# Fitting a helical minibinder to a Pseudomonas Immunity protein 30 domain-containing protein

The site on this Pseudomonas Immunity protein 30 domain-containing protein mixes aromatic rings, acidic side chains and exposed backbone. The chemical problem for a binder is to cover the nonpolar surface while making up for the water it strips from neighbouring polar groups.

Target sequence: MHPSLKQALDIINIERNVAEYTQAFDAVHDVVSVFGELDLANRLFAEIPRTVPEELVAELFNLLAWQTNDNGAAMTREVETWLREQQDPRKLRIAMSLDVYPFPDAQEMHQVLSTLAVAIPEVATMCQTLMTSRKART

Starting 67-residue minibinder: GSSKKQNENIKKRIKKLIEELKIPDAEHAFHLIKSEIARNPGLLEKVEKLLEDPEEFRKFVEELIKQ

A model of the two together, with the target as the first chain:
């Protein structure tokens, strides 16, 4: 794992416990500088060991979105692709743990997640939680 | 740089204003706002200005919830 990425994960792990990101933003900025913005979510996912907690990877992605020139738009499209592929439960849990709702249309998200809950039962509870939290109206 | 600290500051300011305005379901409201920022170029700058005007911020959030 690249040293800049390891440092960012270590700092985020410490600072998320105190709800105050001071050094984490500097570290995440360095990750963007080292890796660039192209295919960023896929490349970071591939480089981070599967022993790193999924919540920590999700928080890294949440912070990276504030640092990219497109405000995380490309990364959001990458994780939406993961949700449509419906293959890797780790990718799916990360995508559903972000502080952005995937897909612009709540009905589209509902259709994708309903299918996912049937196809991969181990993430079904997370699918239901996310569908419930994203109210289309009311 | 000031740009990266400004962006962290904006995140905190959004969460703080949601709480101060007592907008129901604060996590849902934040998700909606961040989702729109990620999908609409230039919206981050508009949201930054709305943080200076709580009633306009409330109206903006209420419109997002209606969608």

All structures and binding outcomes here are computed predictions, not measurements.

The binder's first helix lies against target Phe25, His29 and Trp66. Its second helix also touches Trp66 and follows the target loop from Asp99 to Pro104. Each variant makes one change to the template, meaning the best design so far, and is compared with it.

## K11R

Binder Lys11, in the first helix, forms a salt bridge with target Glu59 and rests against Trp66. Changing it to arginine makes predicted binding much stronger, and K11R joins the template.

Arg11 gives up the salt bridge and lies against target Tyr21, Phe25 and Trp66. Both side chains are positive, so the gain probably comes from shape: arginine's flat guanidinium group suits a cluster of aromatic rings.

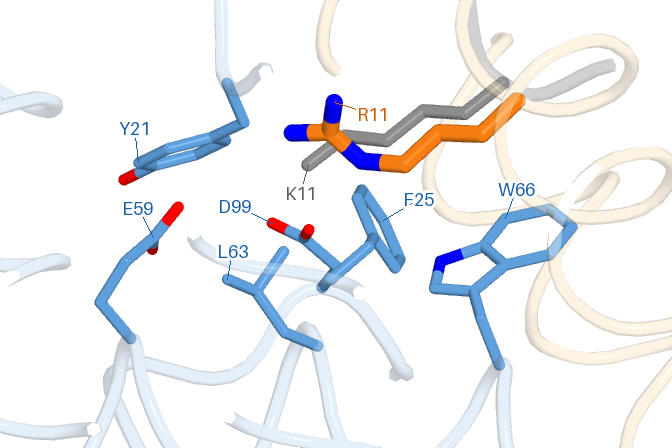
K11R, with the old side chain in gray, the new one in orange and target residues, including Tyr21, Phe25, Glu59 and Trp66, in blue. In every panel, a dashed line is a polar contact in that particular model; the text follows the consensus of the predictions, so the two can differ.

## R39Y

In the second helix, binder Arg39 pairs with target Glu80, hydrogen bonds to the Tyr101 backbone and touches Phe103 and Pro104. Tyrosine here renders the modelled binder less sticky toward the target, so Arg39 stays.

Tyr39 keeps these neighbours, adds target Thr76 and hydrogen bonds to Glu80 and the Phe103 backbone. A neutral hydrogen bond to Glu80 is probably a poor substitute for the salt bridge.

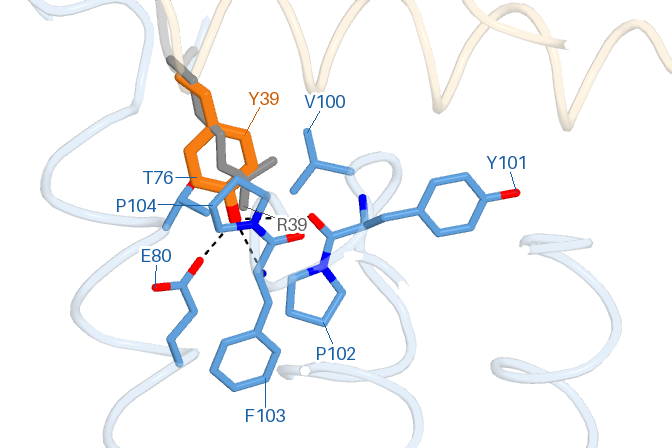
R39Y beside target Thr76, Glu80, Tyr101, Phe103 and Pro104.

## K34I

Binder Lys34, in the second helix, hydrogen bonds to the backbone of target Ala65 and Asn71 in this template and contacts Ala65, Trp66 and Val100. If it becomes isoleucine, the complex is predicted to form far less readily. The change is dropped.

Ile34 touches target Trp66 and Asp99, but its side chain cannot hydrogen bond, which may leave the target backbone without a partner. Elsewhere, binder Asn7 loses its bond to the Trp66 backbone, and binder Arg11 leaves Phe25 for Glu59 and Asp99.

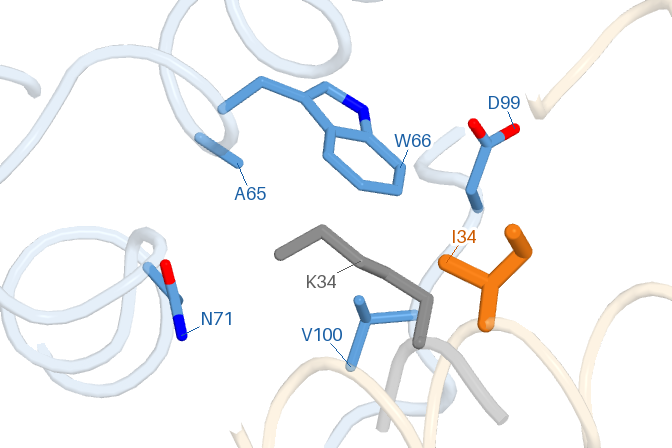
K34I among target Ala65, Trp66, Asn71, Asp99 and Val100.

## I37Y

Binder Ile37, also in the second helix, rests on target Asn71. One would expect the I37Y variant to bind much more weakly than the template, which keeps isoleucine.

Tyr37 reaches target Trp66 and hydrogen bonds with Asn71, so the contacts alone do not explain the loss. The larger ring may be awkward to accommodate.

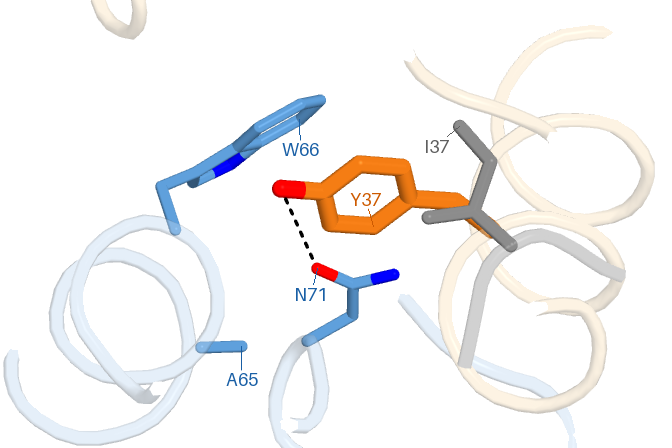
I37Y next to target Ala65, Trp66 and Asn71.

## H31S

From the second helix, binder His31 hydrogen bonds to the backbone of target Leu98 and lies against Asp99 and Tyr101. With serine here, the computed result is an increase in binding, and H31S is carried forward alongside K11R.

Ser31 still touches Tyr101, but its hydrogen bond goes to the Asp99 backbone. The hydroxyl may meet this loop with better geometry than the imidazole does.

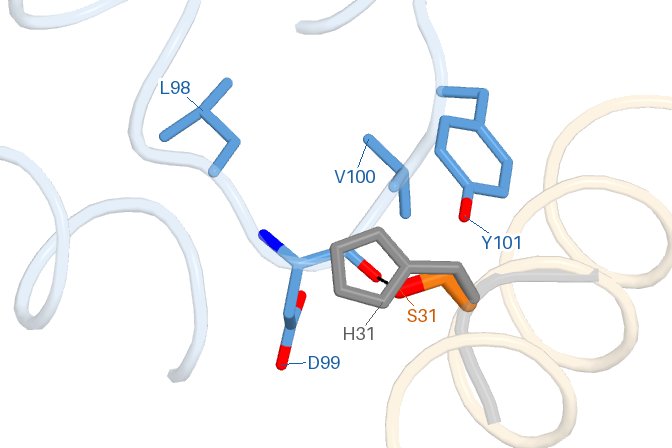
H31S against target Leu98, Asp99, Val100 and Tyr101.

## E27K

Binder Glu27 sits in the second helix without any lasting target contact. The predicted effect of reversing its charge with lysine is strongly unfavorable, and the template is unchanged.

Lys27 bonds to the target Leu98 backbone and touches Asp99, Val100 and Tyr101, but the binder shifts position. Its Arg11 leaves target Tyr21 and Phe25 for Glu59, Leu63 and Asp99, and its His28 loses a hydrogen bond to Tyr101. The new contacts seem to come at the expense of better ones.

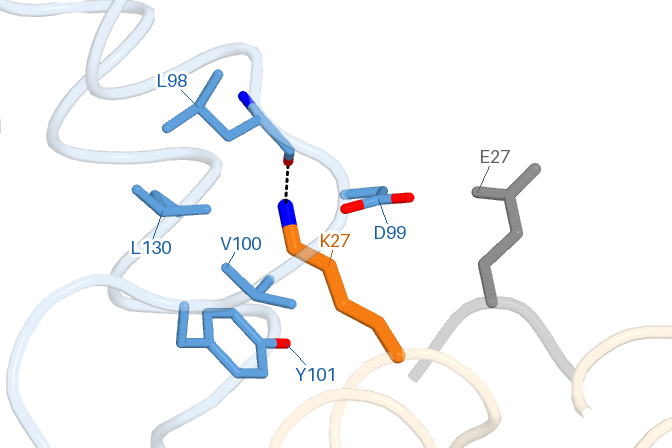
E27K with target Leu98, Asp99, Val100 and Tyr101.

## K34T

In the current template, binder Lys34 bonds to the target Asn62 backbone, pairs with Asp99 and lies along Trp66 and Val100. Threonine makes predicted binding little different, so lysine is retained.

Thr34 keeps the Trp66 contact and hydrogen bonds to the Asp99 backbone. Since isoleucine is also beta-branched yet fares badly, a polar link to the backbone may matter more here than positive charge.

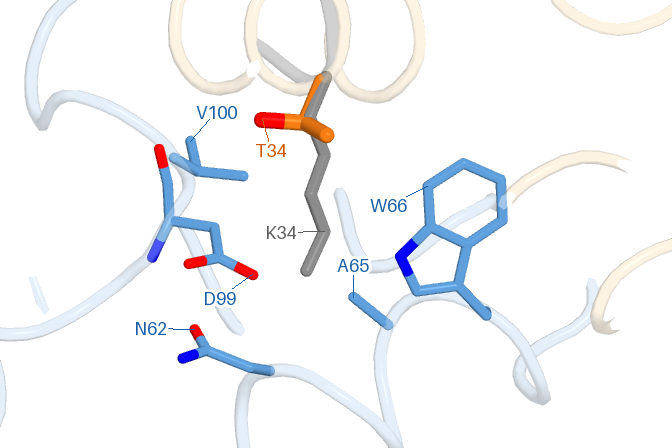
K34T near target Asn62, Trp66, Asp99 and Val100.

## I10W

Binder Ile10, in the first helix, only grazes target Trp66. Tryptophan here is predicted to leave the binder far less sticky, and it is not adopted.

Trp10 does settle against Trp66, while binder Lys4 loses target His29 and binder Arg11 gains a salt bridge to Glu59. The bulky indole may disturb how the first helix sits.

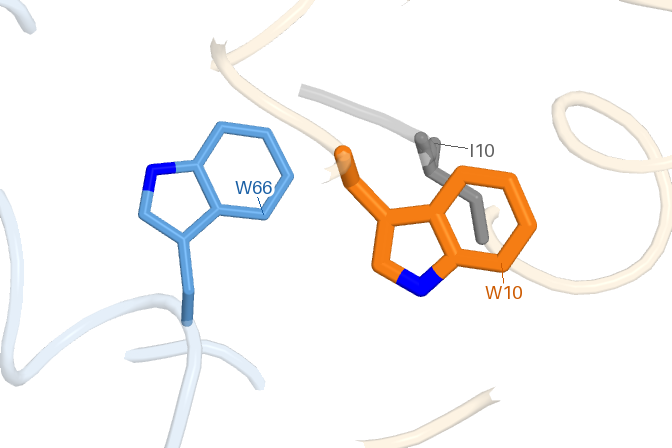
I10W alongside target Trp66.

## S31R

Binder Ser31 bonds to the target Asp99 backbone and touches Tyr101. With arginine in its place, the modelled complex forms about as readily, and serine stays.

Arg31 bonds to the Leu98 backbone and spreads over Asp99, Val100 and Tyr101. A large residue evidently fits, so small size alone cannot explain serine's advantage over histidine. Nor do the contacts, since arginine's resemble histidine's.

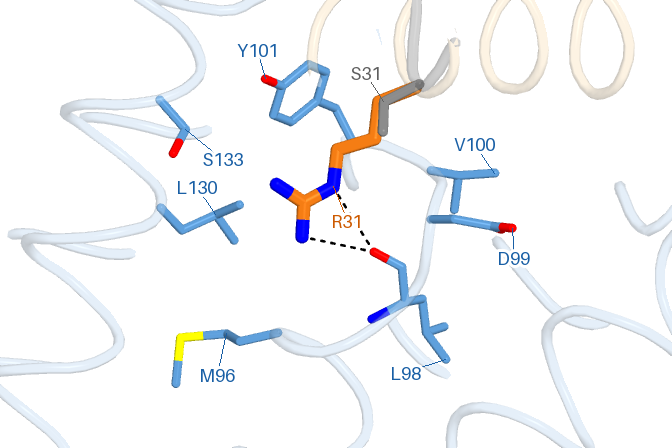
S31R with target Leu98, Asp99, Val100 and Tyr101.

## K4Y

Early in the first helix, binder Lys4 leans on target His29 and Gln67. One would expect the K4Y variant to bind about as tightly as the template, which keeps lysine.

Tyr4 preserves those contacts and adds a hydrogen bond to target Asp26. That bond may simply replace one to water, with little net gain.

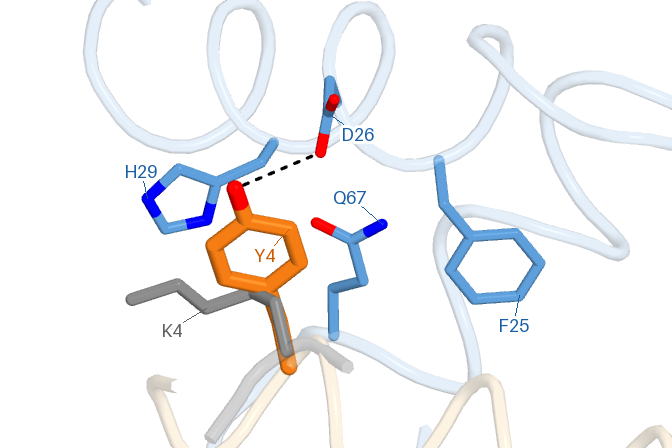
K4Y beside target Phe25, Asp26, His29 and Gln67.

## E8V

Binder Glu8, in the first helix, touches target Phe25 and sits near the like charge of Asp26. Changing it to valine gives a decrease in computed binding, so Glu8 remains.

Val8 keeps the Phe25 contact and removes the apparent repulsion. However, binder Lys34 trades target Asn62 and Asp99 for Ala65 and Asn71. The cost may lie in that rearrangement or in valine's low helix propensity, as the local contacts do not account for it.

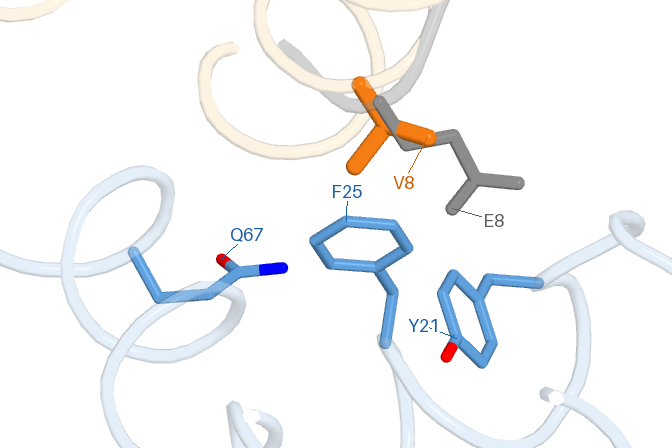
E8V near target Tyr21, Phe25 and Gln67.

## K34G

Glycine removes the side chain with which binder Lys34 reaches target Asn62, Trp66, Asp99 and Val100. The predicted effect on binding is strongly unfavorable, and the template keeps Lys34.

Gly34 only brushes Val100, and binder Arg11 abandons target Tyr21 and Phe25 for Asp99. Losing both the backbone hydrogen bond and the Trp66 contact is a likely cause, and glycine may also loosen the helix.

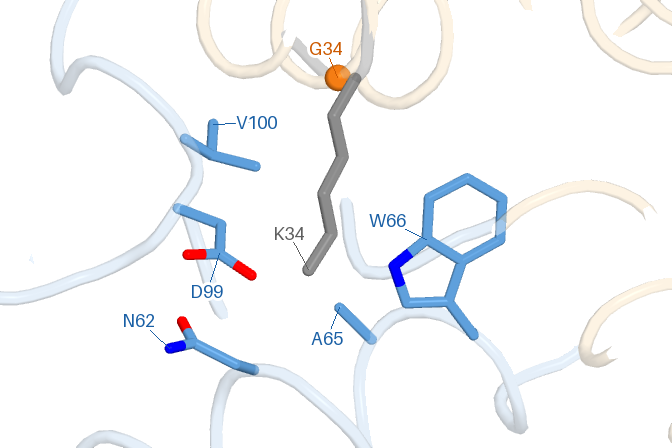
K34G among target Asn62, Ala65, Trp66, Asp99 and Val100.

## L44H

Binder Leu44, in the third helix, makes only glancing contact with target Trp66 and Asn71. Histidine makes predicted binding much weaker, so leucine stays.

The variant cannot be placed reliably on the target, leaving no contacts to interpret. One possibility is that leucine supports the binder's own helical packing, which a polar ring would upset.

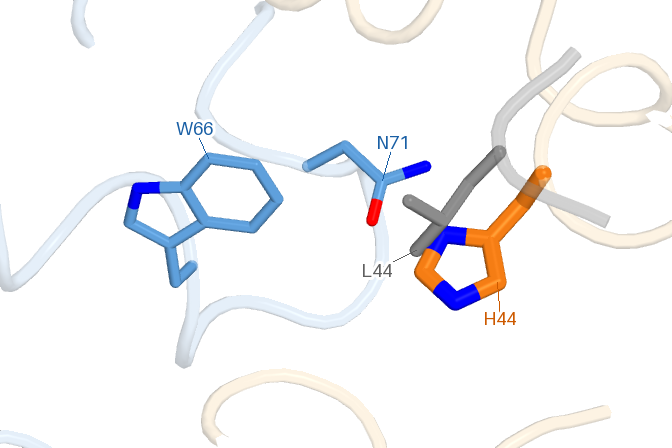
L44H with target Trp66 and Asn71.

## H28I

Binder His28, in the second helix, hydrogen bonds to target Tyr101 and the Ser133 backbone while resting against Tyr101 and Arg134. Isoleucine leaves the modelled binder about as sticky as before, and His28 is retained.

Ile28 simply lies against Ser133. This suggests that nonpolar contact can stand in for histidine's hydrogen bonds.

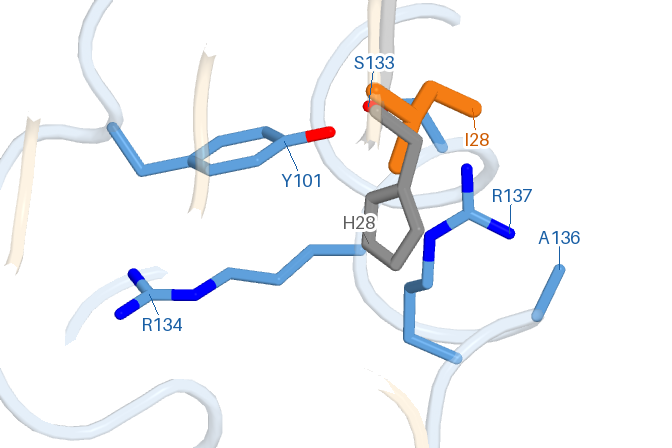
H28I next to target Tyr101, Ser133 and Arg134.

## R39W

Binder Arg39 holds its salt bridge to target Glu80 and its contacts with Tyr101, Phe103 and Pro104. If it becomes tryptophan, the complex is expected to form far less readily. Arginine stays.

No dependable bound arrangement emerges for this variant. Like tyrosine, tryptophan cannot pair its charge with Glu80 because it is neutral, and its greater bulk may add to the penalty.

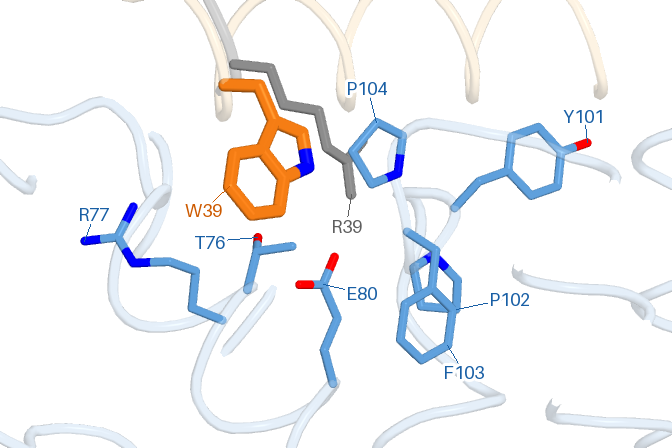
R39W laid onto the template's pose, with target Thr76, Glu80, Tyr101, Phe103 and Pro104.

## H28N

Asparagine is a smaller polar replacement for binder His28, which spans target Tyr101, Ser133 and Arg134. One would expect this variant to bind more weakly than the template, so it is set aside.

Asn28 keeps the hydrogen bond to Tyr101 but loses the other contacts. Taken with H28I, this suggests that filling the space near Ser133 matters more than that bond.

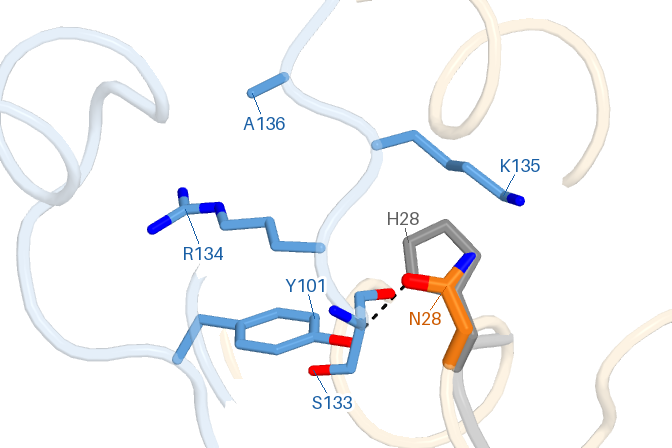
H28N beside target Tyr101, Ser133 and Arg134.

## R11K

Binder Arg11 lies against target Tyr21, Phe25 and Trp66, and R11K restores the starting lysine with Ser31 now present. The result is a large decrease in predicted binding, so Arg11 stays.

Of those rings, Lys11 reaches only Trp66. This supports the inference that the aromatic cluster favors the guanidinium group over positive charge alone.

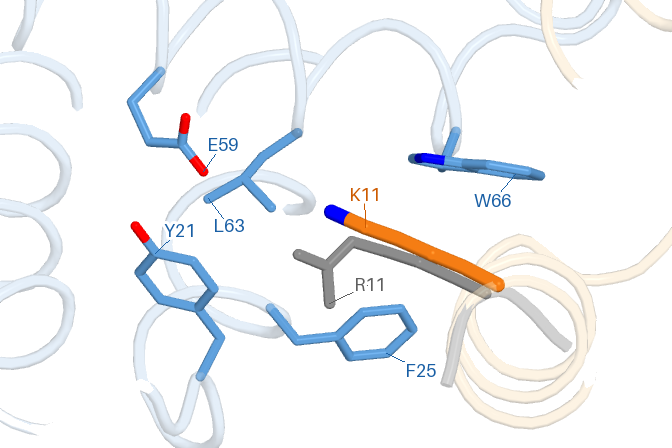
R11K among target Tyr21, Phe25, Glu59 and Trp66.

## The resulting design: K11R/H31S

The best design overall is K11R/H31S, which has a confidently modelled interface and is predicted to bind much more strongly than the start.

Final sequence: GSSKKQNENIRKRIKKLIEELKIPDAEHAFSLIKSEIARNPGLLEKVEKLLEDPEEFRKFVEELIKQ

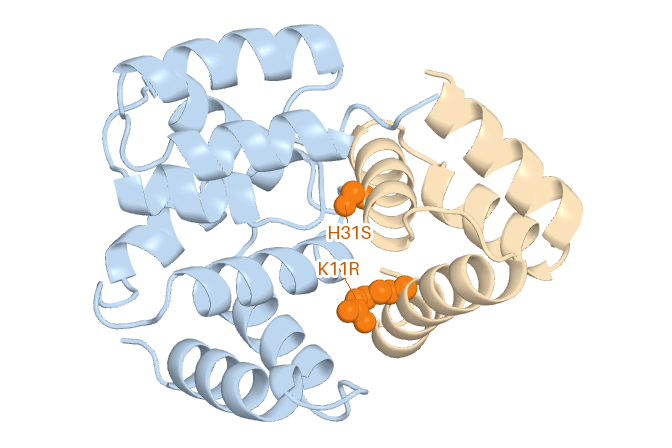
The whole final complex, with the target in pale blue, the binder in pale orange and the K11R/H31S side chains as orange spheres.

## What this target wants from a binder

The predictions favor arginine at binder position 11, against target Tyr21, Phe25 and Trp66, and at position 39, paired with target Glu80. Binder position 34 appears to need a side chain that both touches Trp66 and hydrogen bonds to the target backbone, as lysine and threonine do. Along the target's Tyr101 loop, serine or arginine suits binder position 31, and histidine or isoleucine suits position 28 better than asparagine. Binder position 4 accepts lysine or tyrosine.

The same predictions argue against aromatic replacements at binder positions 10, 37 and 39, isoleucine or glycine at 34, valine at 8, lysine at 27 and histidine at 44. Added local contacts are a poor guide on their own. Several of the variants with much weaker predicted binding draw binder Arg11 away from target Phe25 and toward acidic residues, so check that any change leaves it seated on the aromatic cluster.